The target is a type II toxin-antitoxin system RelE/ParE family toxin from Aeromonas, possibly one domain of the full protein: MNSFSLGWEDAALDDRGAIYEFLVEFNLEAAERTDRLIEEAAESLMLQPHRHPACSDGNGRKMVLTKIPFILIYSVDTKMNCVRVMRVFHQAQKIPKLDH

The starting binder is a nanobody (VHH), numbered sequentially along its chain rather than by an antibody scheme: QVQLVESGGGSVQAGGSLRLSCAASGRITWKTTRAWFRQAPGKERENVAVIKGYSGKTYYAESVKGRFTISRDNAKNTVYLQMNSLKPEDTAVYYCAASVKVINGLLKESDVRYWGQGTQVTVSS

The two are predicted to dock like this:
Amino acid sequence: MNSFSLGWEDAALDDRGAIYEFLVEFNLEAAERTDRLIEEAAESLMLQPHRHPACSDGNGRKMVLTKIPFILIYSVDTKMNCVRVMRVFHQAQKIPKLDH
Amino acid sequence: QVQLVESGGGSVQAGGSLRLSCAASGRITWKTTRAWFRQAPGKERENVAVIKGYSGKTYYAESVKGRFTISRDNAKNTVYLQMNSLKPEDTAVYYCAASVKVINGLLKESDVRYWGQGTQVTVSS
Repeated sequence: MNSFSLGWEDAALDDRGAIYEFLVEFNLEAAERTDRLIEEAAESLMLQPHRHPACSDGNGRKMVLTKIPFILIYSVDTKMNCVRVMRVFHQAQKIPKLDH
Repeated sequence: QVQLVESGGGSVQAGGSLRLSCAASGRITWKTTRAWFRQAPGKERENVAVIKGYSGKTYYAESVKGRFTISRDNAKNTVYLQMNSLKPEDTAVYYCAASVKVINGLLKESDVRYWGQGTQVTVSS
């Protein structure tokens, strides 16, 4: 079974940094656990990147995490065999509409 | 508790090089944005370099571009400032800093959450 490569757009890495910096002020263990779960969720996309629904605006796909209240927005490039995480949002955040 | 500890300061002739180090402890890790500021006598403290958490993307003040390089060693929770082609105007107290805000570019003092004690760099003619 061929897996996809996994990449992170700069905006997604910025999102991870903001989440981590927010959480570390309260609980280092929670910050580390949350970031580990984000990474693990993204890694799961490498095997079945199409299992999650497309976003309604047509810009990528949305994975809702079950163990922590976050959402990954990602795209799949089947020509390059690559999954790219574009954003990481808290479930309560209002997700901005993105232009393609 | 959070500590940022600078080292590597000293005196050098113009054209020389120094490497500053900043070890962090407590809640500050490689996942946190880190920066170097400096304050010359009689001047406001200015940001000279930034390295973002995660991405490692770097930003530099125009006055140091091409001469200074910020880098990090994640295992040691340490950031570095390699200063080459030093000039007398680089003479300042250099401060390590950490931010909890996501900023694309240089930081203002108000963006900084944690400061080090500072290390003196003196560049003689």

The site is a helical surface of the target made up of D10, L13, D14, R16, G17, A18, Y20, E21, V24, E25, L28, E32 and D35. All structures here, and every gain, loss or lack of change, come from calculation rather than experiment. The starting nanobody cannot be placed on the target with confidence, and each step mutates the best design so far.

The first step changes N to L at position 104, in CDR3, and is predicted to be deleterious. A polar amide gives way to a hydrophobic side chain of similar size. The binder has no reliable placement with either, so contacts cannot explain the loss, and N104 stays.

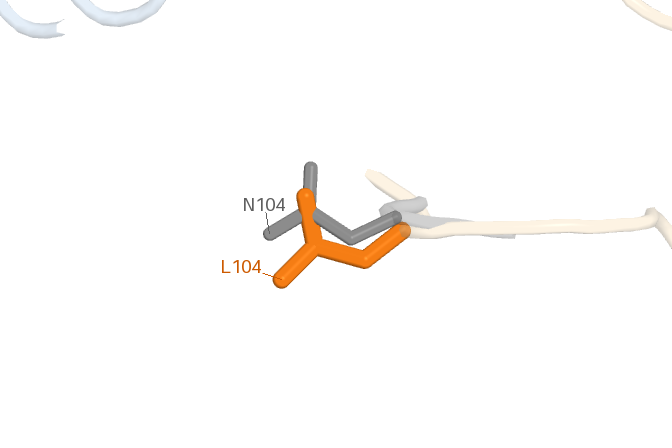
N to L at position 104, with the old binder laid onto the new pose and no target residue near enough to draw; close-ups show old side chains in gray, new ones in orange and target residues in blue. The close-ups each come from a single predicted structure, whose polar contacts are dashed; some don't hold up in repeat predictions, and the text doesn't count them.

The second step combines T to I at position 32 in CDR1, Y to N at position 54 in CDR2 and S to E at position 99 in CDR3. The modelled interaction gets weaker. Together these remove a hydroxyl from CDR1, take an aromatic ring out of CDR2 and add a negative charge to CDR3. The pose remains uncertain, no single mutation can be blamed, and all three are dropped.

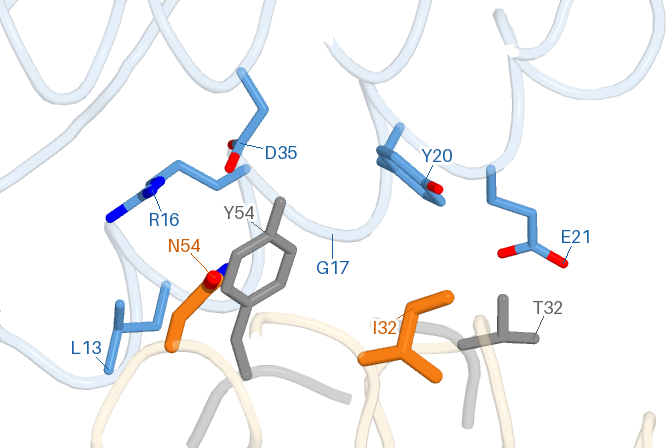
Y to N at position 54 and T to I at position 32, with target L13, R16, G17, Y20, E21 and D35.

In the third step, Y to A at position 54, V to A at position 100 in CDR3 and N to H at position 104 are together expected to reduce affinity. The two alanines leave less hydrophobic surface to bury, which may matter, but there is still no trustworthy complex in which to check. The starting design is retained.

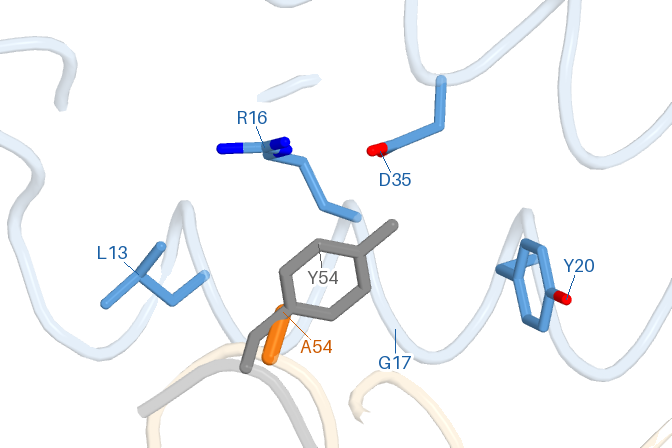
Y to A at position 54, with target L13, R16, G17, Y20 and D35.

The fourth step pairs K to R at position 52 in CDR2 with Y to F at position 114 in CDR3, and is predicted to be about neutral. Both mutations are conservative, one preserving a positive charge and the other a ring. Neither new side chain holds a consistent contact with the target, and neither is kept.

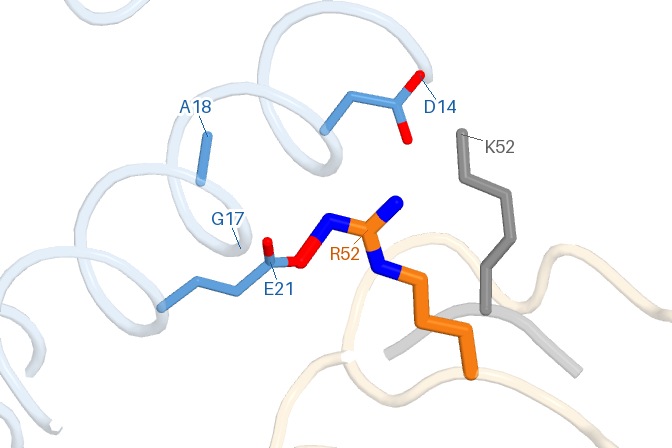
K to R at position 52, with target D14, G17, A18 and E21.

With S to W at position 55 in CDR2 and V to R at position 100, the fifth step makes the modelled interface deteriorate. Both side chains grow considerably, and one gains a positive charge. The binder again finds no dependable orientation, so their effects cannot be separated. The pair is discarded.

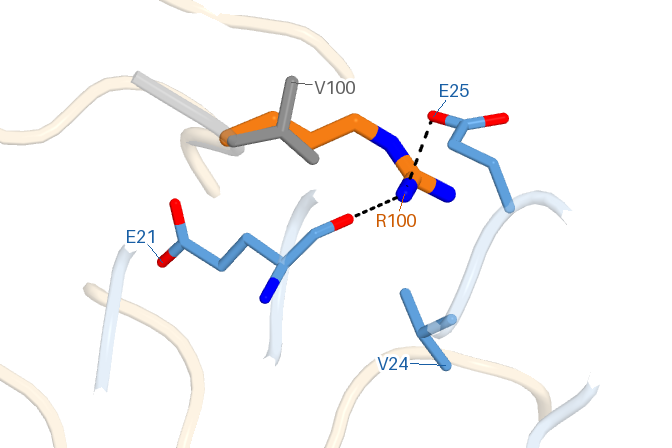
V to R at position 100, with target E21, V24 and E25.

The sixth step brings Y to N at position 54, S to G at position 55 and S to T at position 99, a combination predicted to be deleterious. CDR2 loses its ring and gains backbone freedom, while CDR3 gains a methyl group. The placement is too doubtful to offer an explanation, and the starting sequence stands.

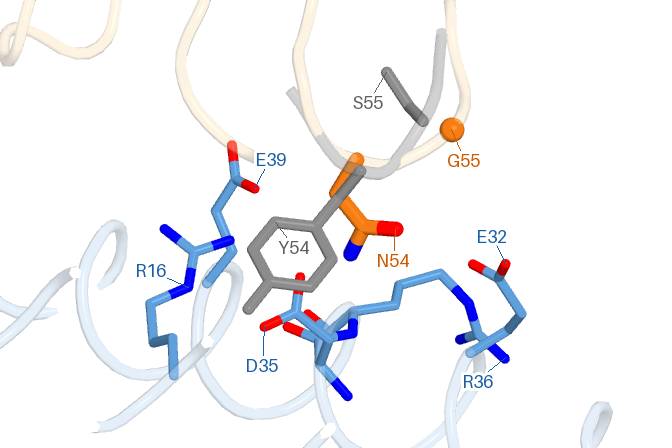
Y to N at position 54 and S to G at position 55, with the old binder laid onto the new pose and target R16, E32, D35, R36 and E39.

The seventh step changes K to L at position 31 in CDR1 and S to D at position 55. Affinity is expected to fall. Both mutations make the binder more negative, which plausibly suits an acidic site poorly, although no settled pose supports that reading. Neither is carried forward.

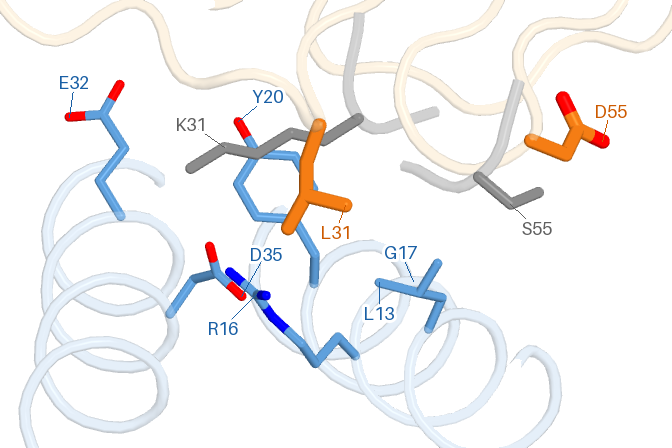
K to L at position 31 and S to D at position 55, with target L13, R16, G17, Y20, E32 and D35.

For the eighth step, the mutations are R to Q at position 27 in CDR1, Y to K at position 54 and N to E at position 104, and the modelled interaction weakens. Charge changes in all three loops, and the ring at binder position 54 is again removed. With the complex still undefined, the cause is open, and the set is rejected.

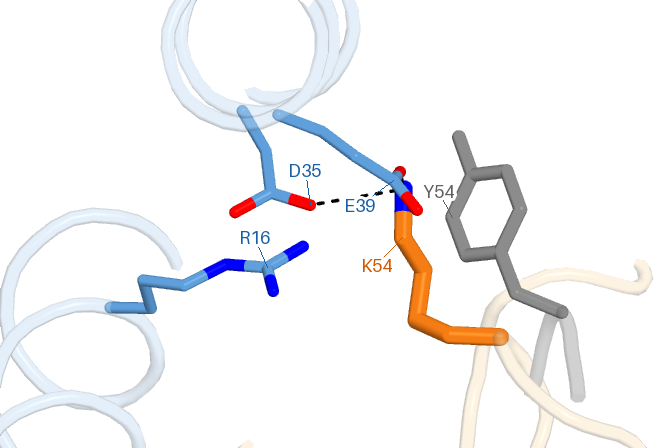
Y to K at position 54, with the old binder laid onto the new pose and target R16, D35 and E39.

The ninth step, R to T at position 27 alone, is expected to leave affinity essentially unchanged. The short threonine only grazes target V24. The long, charged arginine therefore seems dispensable in this background, but replacing it brings no clear gain, and the starting design remains the best design so far.

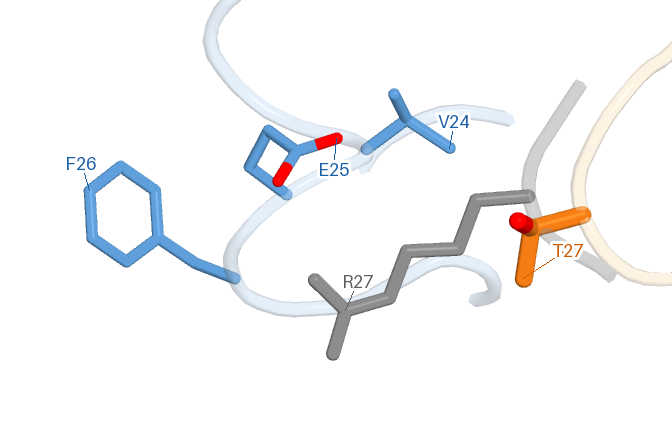
R to T at position 27, with target V24, E25 and F26.

The tenth step changes T to Q at position 32 and is predicted to be beneficial. Where the parent had no reliable pose, binder Q32 now rests against target E21. Glutamine reaches farther than threonine, and its neutral amide is a reasonable neighbour for a carboxylate, which may help the loop settle. This becomes the best design so far. In its model, binder K31 and Y54 lie against target Y20, and both also reach target D35.

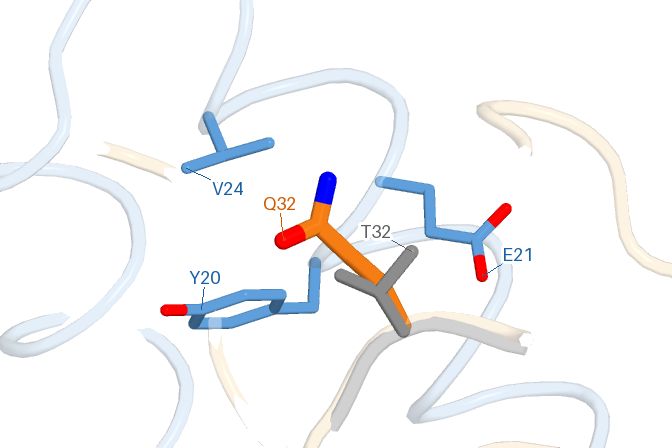
T to Q at position 32, with target Y20, E21 and V24.

The eleventh step combines R to K at position 27, Y to R at position 54 and Y to W at position 114. The modelled interface deteriorates sharply. Beforehand, binder R27 and Y114 only brush target V24 and E25, respectively, whereas binder Y54 lies across target L13, R16, G17, Y20 and D35 and hydrogen-bonds to D35. Afterwards the pose is no longer credible. Losing the ring is the likeliest cause, since arginine would cover that patch differently and bring its charge near target R16, but the mutation is not tested alone. None of the three is kept.

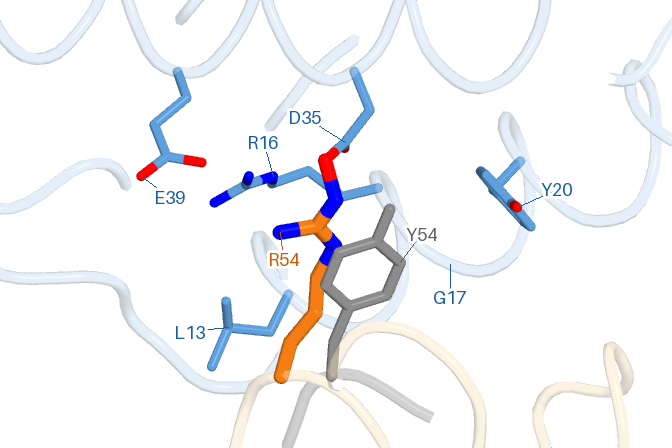
Y to R at position 54, with target L13, R16, G17, Y20, D35 and E39.

In the twelfth step, S to W at position 55 is expected to reduce affinity greatly. The small serine sits against target L13, and with tryptophan the binder loses its defined placement. A leucine might seem an inviting partner for an indole, but there is probably too little room here. The same crowding could have contributed in the fifth step. Serine is retained.

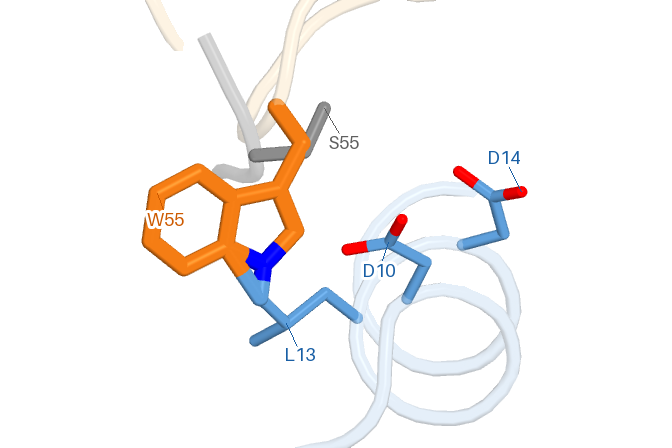
S to W at position 55, with target D10, L13 and D14.

The thirteenth step tests K to L at position 31 by itself, and the modelled interaction gets much weaker. Binder K31 lays its side chain against target Y20 and forms salt bridges with target E32 and D35. Leucine offers a hydrophobic surface but has neither the reach nor the charge to pair with those acids, and the pose becomes unreliable. This suggests that the lysine is an anchor, and it stays.

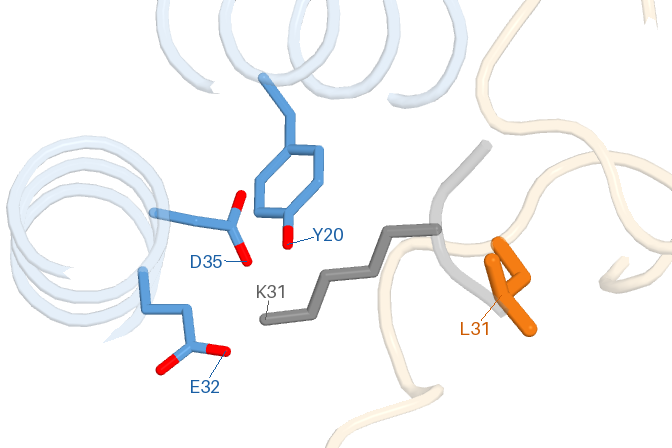
K to L at position 31, with target Y20, E32 and D35.

Y to F at position 54, the fourteenth step, is expected to enhance affinity. Phenylalanine covers the same target residues, L13, R16, G17, Y20 and D35, while giving up the hydrogen bond to D35. Elsewhere, the backbone of binder V100 gains a hydrogen bond to target E21. The ring thus appears to matter more than its hydroxyl, whose removal may let the binder seat a little differently. That fits the earlier predicted losses in every combination with N, A, K or R here. F54 joins Q32 in the best design so far.

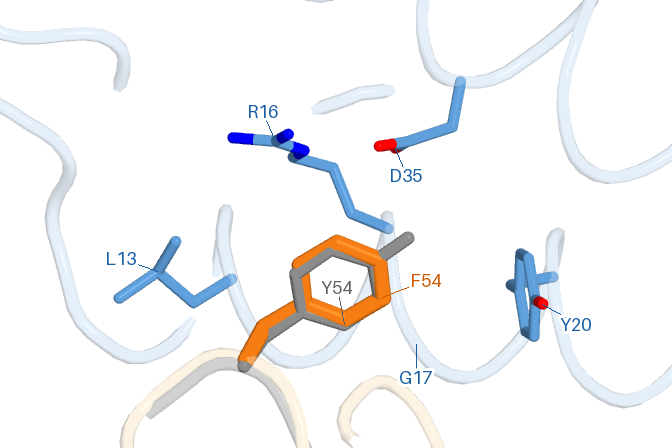
Y to F at position 54, with target L13, R16, G17, Y20 and D35.

The fifteenth step pairs S to G at position 55 with V to R at position 100, and the modelled interface improves. Both positions actually make less contact. Glycine only skims target L13, and arginine only skims target E21, where valine had a backbone hydrogen bond to E21 and leaned on target E25. The backbones of binder T33 and K101 also lose hydrogen bonds to E21. In exchange, binder Q32 gains a hydrogen bond to E21 and binder N104 gains one to target D14.

Extra positive charge near an acidic surface may help, as may a more flexible CDR2, but the contacts do not clearly account for the gain or assign it to either mutation. Each appeared earlier in an unfavorable combination, with different partners and a different parent. Both are now carried forward.

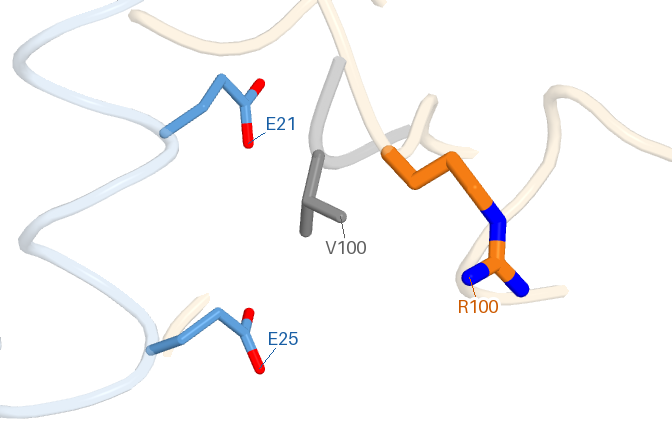
V to R at position 100, with target E21 and E25.

The sixteenth step makes R to T at position 27, Q to T at position 32 and S to L at position 99. Together they are predicted to be beneficial, and all three are kept. Binder R27 had a hydrogen bond to the backbone of target V24, and T27 instead nestles against that valine. Binder Q32 had pressed on target Y20 and E21 and hydrogen-bonded to E21, while the restored threonine is only marginally in touch with them. Position 99 makes slight contact with E21 as either serine or leucine.

The notable gain is at binder R100, which now forms a salt bridge with target E21 and lies along target V24 and E25. Shortening residue 32 may free E21 for the arginine, so that glutamine is useful with valine at position 100 but unnecessary here. This is an inference, since the three mutations arrive together.

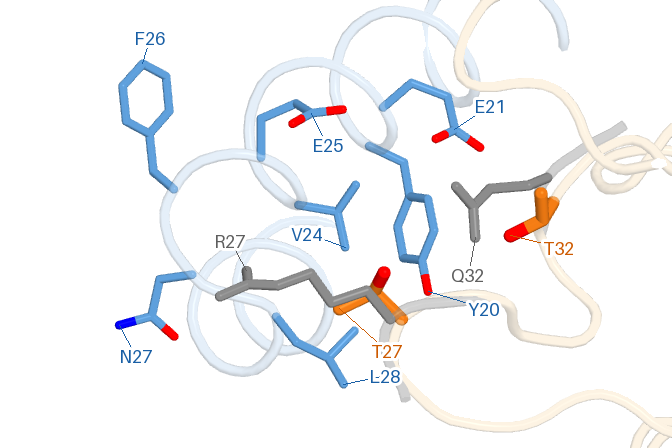
R to T at position 27 and Q to T at position 32, with target Y20, E21, V24, E25, F26, N27 and L28.

This design is the best overall, with a confidently modelled interface and a much stronger predicted interaction than the start. It differs from the starting nanobody at T27, F54, G55, L99 and R100: QVQLVESGGGSVQAGGSLRLSCAASGTITWKTTRAWFRQAPGKERENVAVIKGFGGKTYYAESVKGRFTISRDNAKNTVYLQMNSLKPEDTAVYYCAALRKVINGLLKESDVRYWGQGTQVTVSS

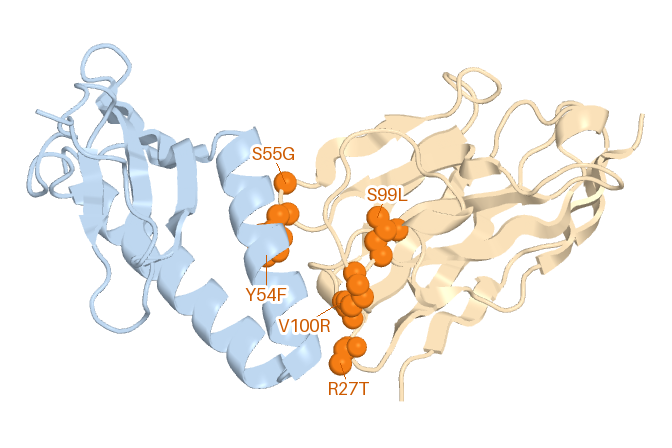
The whole final complex, with the target in pale blue, the binder in pale orange and side chains that differ from the start as orange spheres.

The predictions favor a binder that sets an aromatic ring on the target's helical face and surrounds it with positive charges. At binder position 54, phenylalanine is preferred to tyrosine for covering target L13, R16, G17, Y20 and D35. Position 31 calls for a long, cationic side chain, with lysine spanning target Y20 to reach E32 and D35. Further salt bridges join binder R100 to target E21, binder K52 to target D14, binder K57 to target D10 and binder R113 to target E25, although their individual contributions are not isolated.

Smaller residues complete the modelled interface. Binder T27 sits on target V24, and binder V102 fits against target D14, G17 and A18. Binder T29 hydrogen-bonds to target Y20, and binder N104 to target D14. The predictions argue against bulk at binder position 55, where glycine or serine fits, and against leucine in place of K31 or N104. Combinations that remove the ring at position 54 or add acidic residues to the loops also fare poorly. Positions 32 and 100 are best chosen together, since both face target E21, and the favored design pairs a short threonine with a long arginine.